# Sequence changes in a nanobody against a Sphingomonas hemerythrin domain-containing protein

The target, a hemerythrin domain-containing protein from Sphingomonas: MRIDRKMLGDQHGALEESARALGVVVDAPAPDLEALAKAKWQLGYRLAIHLAHEDQHVYPALKAHPNSRVAHLAGLFEREMGDRDQRFRDYLAIWSSNRVVAEWPAFVKETRLLLAALAQRIKLEEQELYPLIGQDTGR

The starting nanobody (both chains are numbered sequentially): QVQLVESGGGLVQAGGSLRLSCAASGIDLSDALVAWYRQDPGKQRALVARIDYLGGTNYDDSVKGRFTISRDNAKNTVHLQMNSLKPEDTAVYYCNARRLGRGTEYWGQGTQVTVSS

The predicted pose of the binder on its target:
């Protein structure tokens, strides 16, 4: 399976757009539930697609790489990212509409932490994971 | 617990050489981005040299051709070979490491390099 770095970069761009949109919603002094539902859903959907693509295509291809150093680093990166994936899923499951309204300041704080974590994940993937894609197979 | 310990600093005459070492525990430096920084009094730390996960190196222009960063995976150690030292190389030198897939940086305590004319 060949890895398409342009598609990964486009997915990162879409994630950054969705993160920015959610950031705008939580900067408001009170909840706008319609805007929030749209922004949360879009971020969650794009993130699910991106993580599934990495799990199904990127990691398997890199872990099967004939250069054992590339395969090792990809496996290590995948392990380091696993806990972060669960945090995103937990966030999406925990913050129901009723809880968001009841605990708006806490929701805003946790959302800002999540968005910072997502920005860091994107940076780490671009700086550390995706450069492994360009390594020569030696054929 | 991650710990980085620098050694090899000291006093040396201009034109001389020093070899700095950064020994690590709690982190595998072969899987880390490792760098040497320097700090002049009253200034922020500045990058001197860096070695990445694939062995790629990068140097500040002021030390290119004189300094060499290298990794000894068997000893979990990174070195900075400093040749043709000048008085302006006088500073505290710090080892910095960042584990793959983590944003957290780790720092050593620093080692003083003093180059006399």
């Amino acid at each position: 399976m060949r890895i398409d770095r342009k598609m990964l970069g486009d997915q990162h761009g879409a994630l950054e757009e969705s993160a920015r949109a959610l950031g705008v919603v939580v900067d408001a002094p009170a909840p706008d539930l319609e805007a929030l539902a749209k922004a949360k859903w879009q971020l969650g959907y794009r993130l699910a697609i991106h993580l599934a693509h990495e799990d199904q295509h990127v990691y398997p291809a890199l872990k099967a790489h004939p250069n054992s150093r590339v395969a090792h680093l990809a496996g290590l990166f995948e392990r380091e990212m696993g806990d972060r994936d669960q945090r995103f899923r937990d966030y999406l499951a925990i913050w129901s509409s009723n809880r968001v309204v009841a605990e708006w300041p806490a929701f805003v704080k946790e959302t800002r932490l999540l968005l910072a974590a997502l920005a860091q994940r994107i940076k780490l993937e671009e700086q550390e994971l995706y450069p492994l894609i360009g390594q020569d197979t030696g054929r | 617990q991650v710990q980085l310990v620098e050694s090899g600093g000291g006093l040396v005459q201009a034109g001389g050489s020093l070899r700095l070492s950064c020994a690590a525990s709690g982190i595998d430096l072969s899987d880390a981005l490792v760098a040497w920084y320097r700090q002049d009094p009253g200034k922020q730390r500045a990058l001197v040299a860096r070695i990445d996960y694939l062995g790629g190196t990068n140097y500040d222009d002021s030390v290119k051709g004189r300094f060499t960063i290298s990794r000894d995976n068997a000893k979990n150690t990174v070195h900075l070979q400093m040749n043709s030292l000048k008085p302006e190389d006088t500073a505290v030198y710090y080892c910095n490491a960042r584990r793959l897939g983590r944003g957290t940086e780790y720092w050593g305590q620093g080692t003083q390099v003093t180059v006399s004319s």

Every structure and change in binding described here is computed, not measured.

## L54M and L100D

How do L54M and L100D together change affinity for the target? They probably lower it sharply. The binder's L54, in CDR2, rests against the target's L73, L132 and Q135, while L100, in CDR3, lies against target residues L73, L76, F77 and E128. The variant has no reliable bound structure. An aspartate among oily side chains and beside a glutamate is the likelier culprit, though the substitutions cannot be separated.

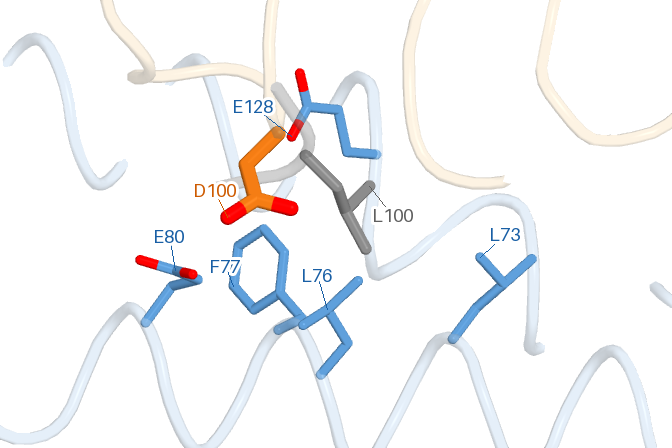
L100D near target L73, L76, F77 and E128, with the old side chain gray, the new one orange and the target's residues blue. Each close-up shows one of several predicted models, with close polar atoms joined by dashes; the text follows the consensus of the predictions, so the two can differ.

## R98D and R99K

Does the R98D, R99K variant bind better than the working design? No, it is predicted to bind far worse. In CDR3, R98 forms a salt bridge with the target's E128, whereas R99 makes no lasting contact. The variant cannot be placed with confidence, plausibly because reversing the charge at 98 turns attraction into repulsion, although R99K may contribute.

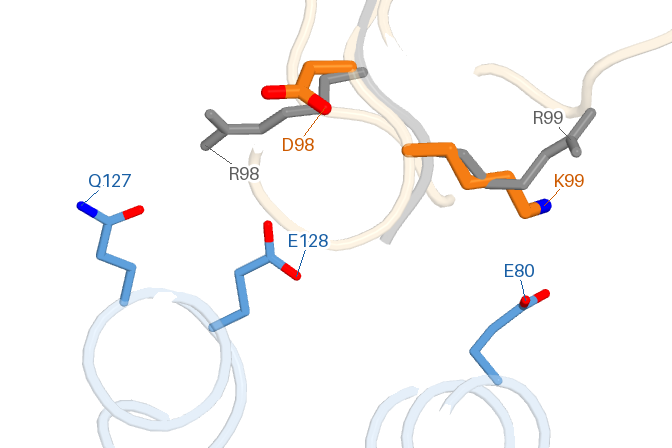
R98D and R99K, shown with target E80, Q127 and E128.

## Y53W

Should Y53W count as a gain-of-binding variant? Yes, it gains predicted binding. The CDR2 tyrosine packs against the target's L73 and E128, hydrogen-bonds to E128, and reaches R69 with a backbone hydrogen bond. Tryptophan gives up the bond to E128 but keeps the rest, so its broader ring may cover this surface well enough to repay the loss. W53 joins the working design.

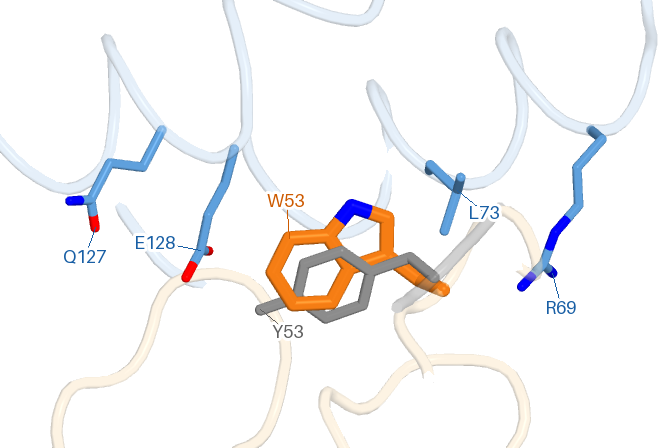
Y53W beside target R69, L73 and E128.

## L54R and G101P

How do L54R and G101P alter the interaction? It is greatly diminished in the prediction, and no dependable pose emerges. The backbone of G101, in CDR3, hydrogen-bonds to the target's R84 and E128. Proline lacks an amide hydrogen and constrains the loop, while arginine at 54 brings charge to the target's L73 and L132. Either could be responsible.

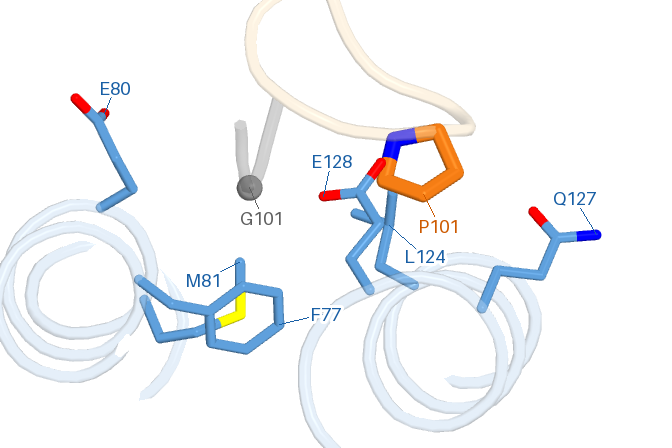
G101P among target F77, E80, M81 and E128.

## G101A

What does G101A mean for target engagement? Probably stronger engagement. Alanine keeps the backbone hydrogen bond to the target's E128, loses the one to R84, and adds packing against F77 and E80. Its methyl group seems to fill a small space that glycine leaves empty. A101 is carried forward alongside W53.

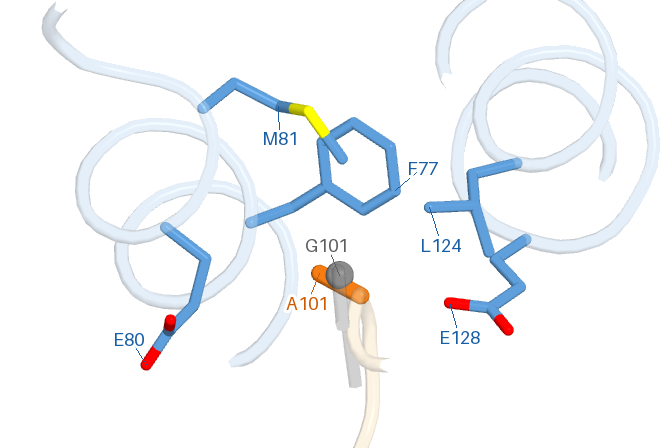
G101A next to target F77, E80 and E128.

## L54S

Is L54S an improvement or a regression over the working design? A large predicted regression. With serine in place of the leucine that touches the target's L73, L132 and Q135, the binding arrangement becomes uncertain. A small, polar side chain probably cannot cover this largely nonpolar patch.

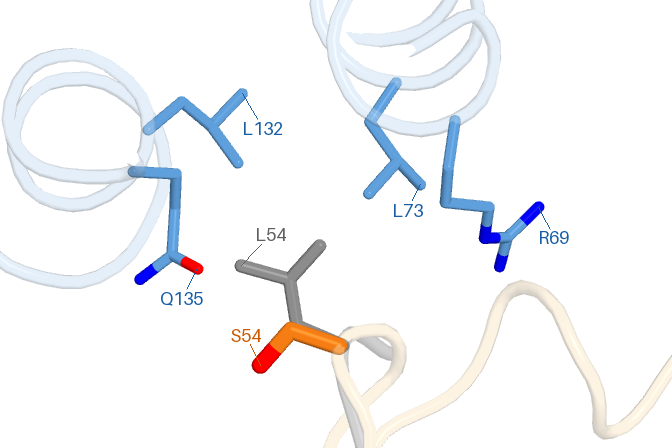
L54S with target L73, L132 and Q135.

## L54I and A101V

What do L54I and A101V do to affinity? They probably reduce it steeply, and the variant has no trustworthy pose. Both substitutions stay hydrophobic but introduce branching next to the backbone. Valine may crowd the target's F77 and E80, where alanine fits, or isoleucine may sit poorly against L73 and L132. This trial cannot tell which.

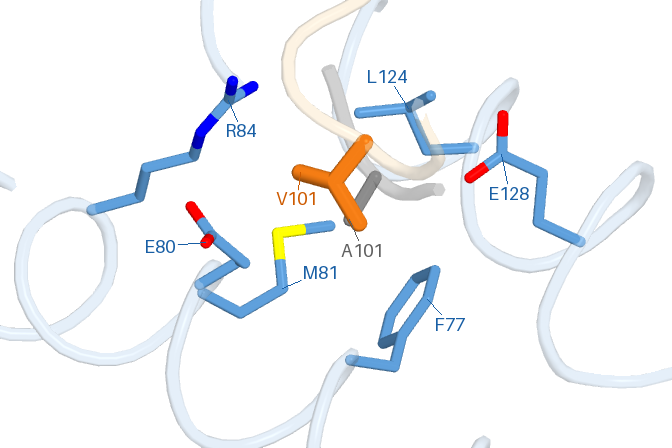
A101V near target F77, E80 and E128.

## L100S

Is the L100S variant a better binder than the working design? No, it is expected to bind much more weakly. Leucine spans the target's L73, L76, F77 and E128, and with serine the complex cannot be modelled convincingly. This lone substitution suggests that position 100 needs nonpolar bulk.

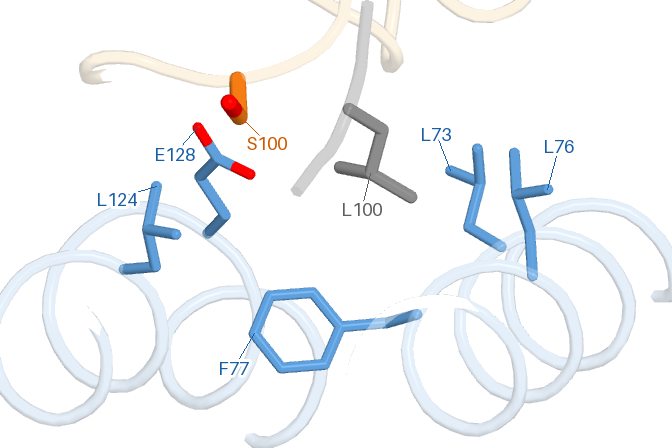
L100S facing target L73, L76, F77 and E128.

## L54D

Does L54D gain binding? No, it suffers a heavy predicted loss, with no credible pose. Aspartate branches much as leucine does, but it is shorter and charged. Shedding its surrounding water to lie against the target's L73 and L132 would be costly, which fits the picture from serine.

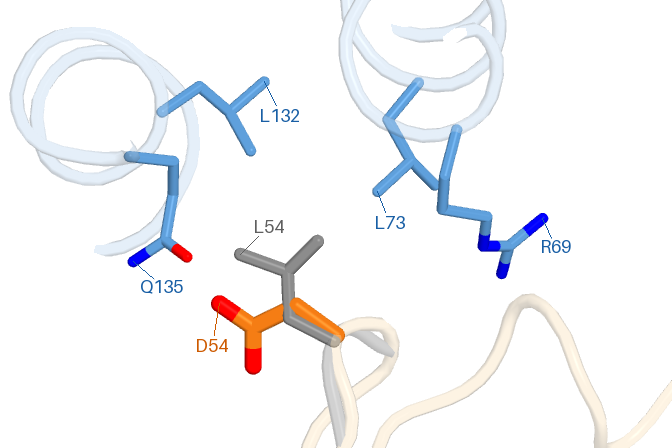
L54D alongside target L73, L132 and Q135.

## L100N and G103N

What happens to the interaction with L100N and G103N? It is computed to weaken severely, leaving the placement unresolved. G103, in CDR3, only grazes the target's Q120, whereas L100 is well engaged with L73, L76 and F77. Given the serine result, a polar amide at 100 could be explanation enough, though replacing a flexible glycine may also strain the loop.

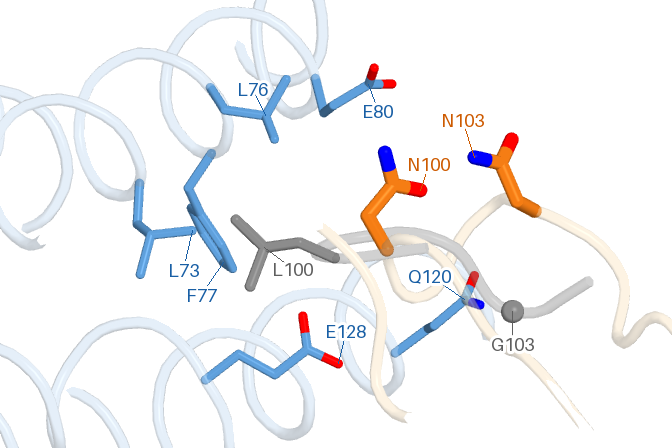
L100N and G103N with target L73, L76, F77 and Q120.

## S30A

What is the consequence of S30A for engagement? Probably little or no change. This CDR1 residue hydrogen-bonds to the target's R69 through its backbone, and alanine does the same. The serine hydroxyl appears dispensable, but with nothing gained, the working design keeps S30.

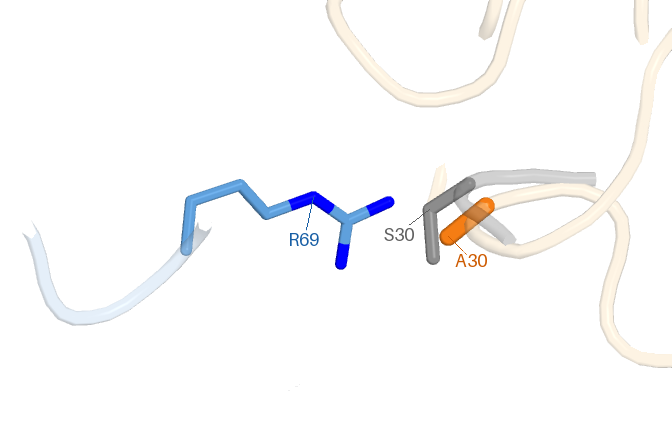
S30A beside target R69.

## D31L and L54T

Do D31L and L54T mark an improvement or a regression? A major regression in modelled binding, without a reliable pose. D31, in CDR1, forms a salt bridge with the target's R69, hydrogen-bonds to H72 and leans on L76. Leucine cannot supply those polar interactions, and threonine at 54 offers less nonpolar surface to the target's L73 and L132. Both may hurt.

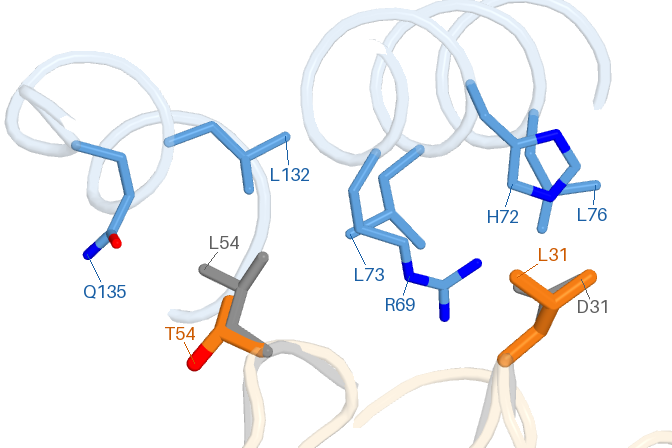
D31L and L54T with target R69, H72, L73, L76 and L132.

## D31T

How does D31T alone affect affinity? It probably lowers it a great deal, and the nanobody's position on the target becomes doubtful. Threonine can still form hydrogen bonds, but has no charge to pair with the target's R69. The carboxylate, which also engages H72, appears to matter more than polarity as such.

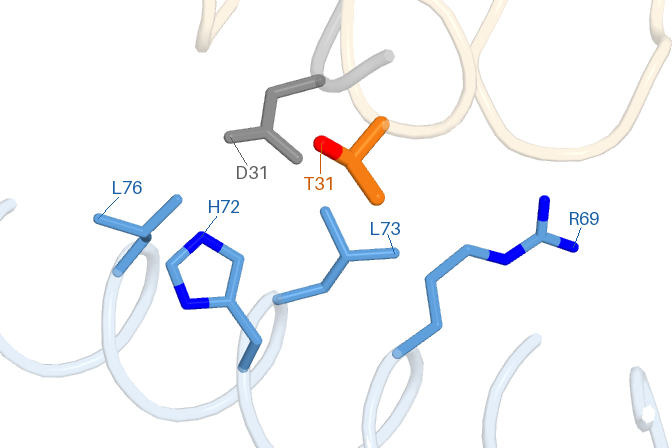
D31T near target R69, H72 and L76.

## S30E and L100F

Does the S30E, L100F variant bind better than the working design? Yes, it is predicted to bind far better. Glutamate keeps the backbone hydrogen bond to the target's R69 and adds packing and a salt bridge with that arginine. Phenylalanine meets the same target residues as leucine (L73, L76, F77 and E128), perhaps covering them more fully. Meanwhile, the binder's L54 loses touch with L132. Neither substitution is tried alone, so the credit belongs to the pair, and both enter the working design.

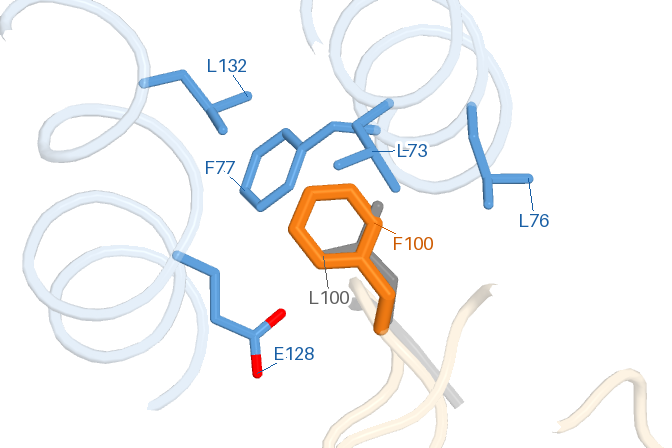
L100F among target L73, L76, F77 and E128.

## A32S and N58K

Do A32S and N58K make a gain-of-binding variant? No, predicted binding is about level. Position 32 in CDR1 and position 58 in CDR2 have no persistent contact with the target before or after, so the added hydroxyl and charge apparently find no partner there. Neither is kept.

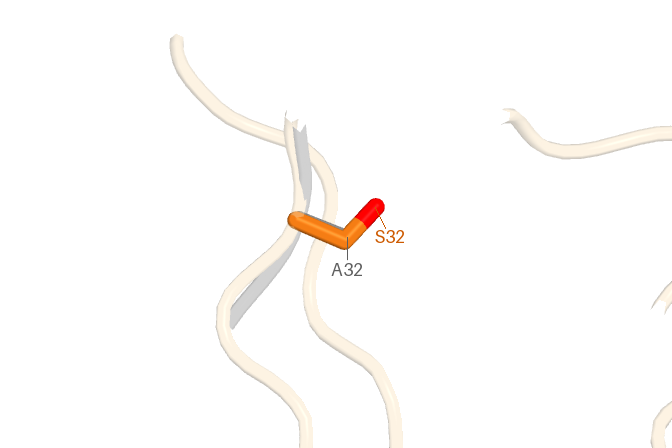
A32S, with no target residue near enough to be drawn.

## D31F and F100K

How do D31F and F100K change the interaction? It is strongly diminished in the model, which settles on no convincing arrangement. Phenylalanine at 31 removes the carboxylate that engages the target's R69 and H72. Lysine at 100 puts a charge by L73, L76 and F77, and any attraction to E128 seems unable to rescue the variant. Their separate effects are unknown.

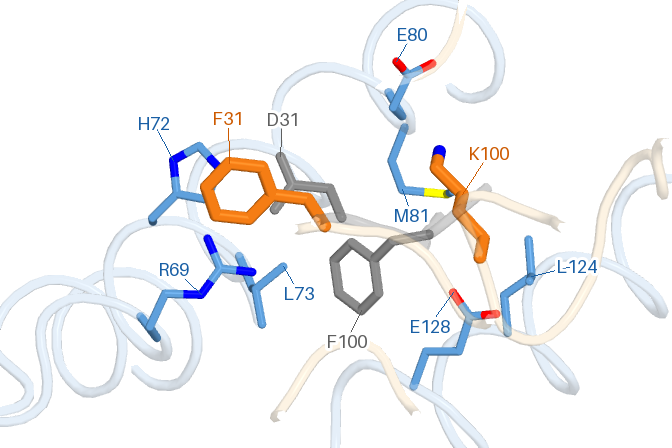
D31F and F100K with target R69, H72, L73 and E128.

## What this target wants from a binder

The best design carries S30E, Y53W, L100F and G101A. It is predicted to bind far better than the starting nanobody, with a confidently modelled interface.

Its sequence: QVQLVESGGGLVQAGGSLRLSCAASGIDLEDALVAWYRQDPGKQRALVARIDWLGGTNYDDSVKGRFTISRDNAKNTVHLQMNSLKPEDTAVYYCNARRFARGTEYWGQGTQVTVSS

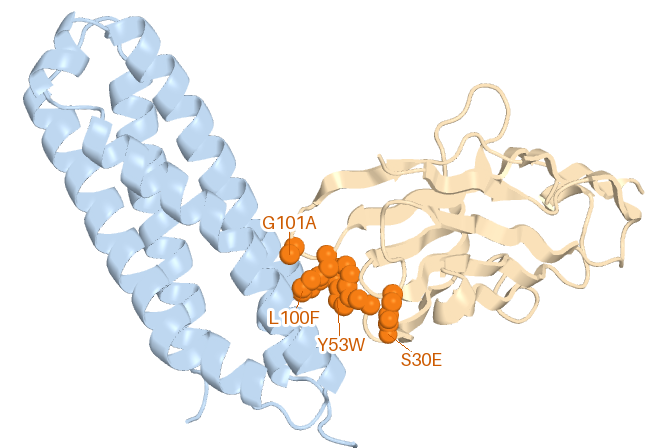
The final complex, target pale blue and nanobody pale orange, with side chains that differ from the start as orange spheres.

The predictions favor nonpolar cover for the target's helical patch of L73, L76 and F77, with complementary charges around it. On the binder, that means tryptophan at 53, leucine at 54, a large hydrophobe such as phenylalanine at 100, and a compact alanine at 101. The acidic D31 and E30 pair with the target's R69, although E30 is only seen together with F100. The binder's R98 pairs with the target's E128, and the binder's R102, never varied, with E80.

They argue against small polar or charged side chains at 54 and 100, and against giving up the carboxylate at 31. Reversing the charge at 98, or putting proline or valine at 101, also looks risky, though each is tried only with another substitution. The changes tried away from the interface, at 32 and 58, bring no predicted benefit.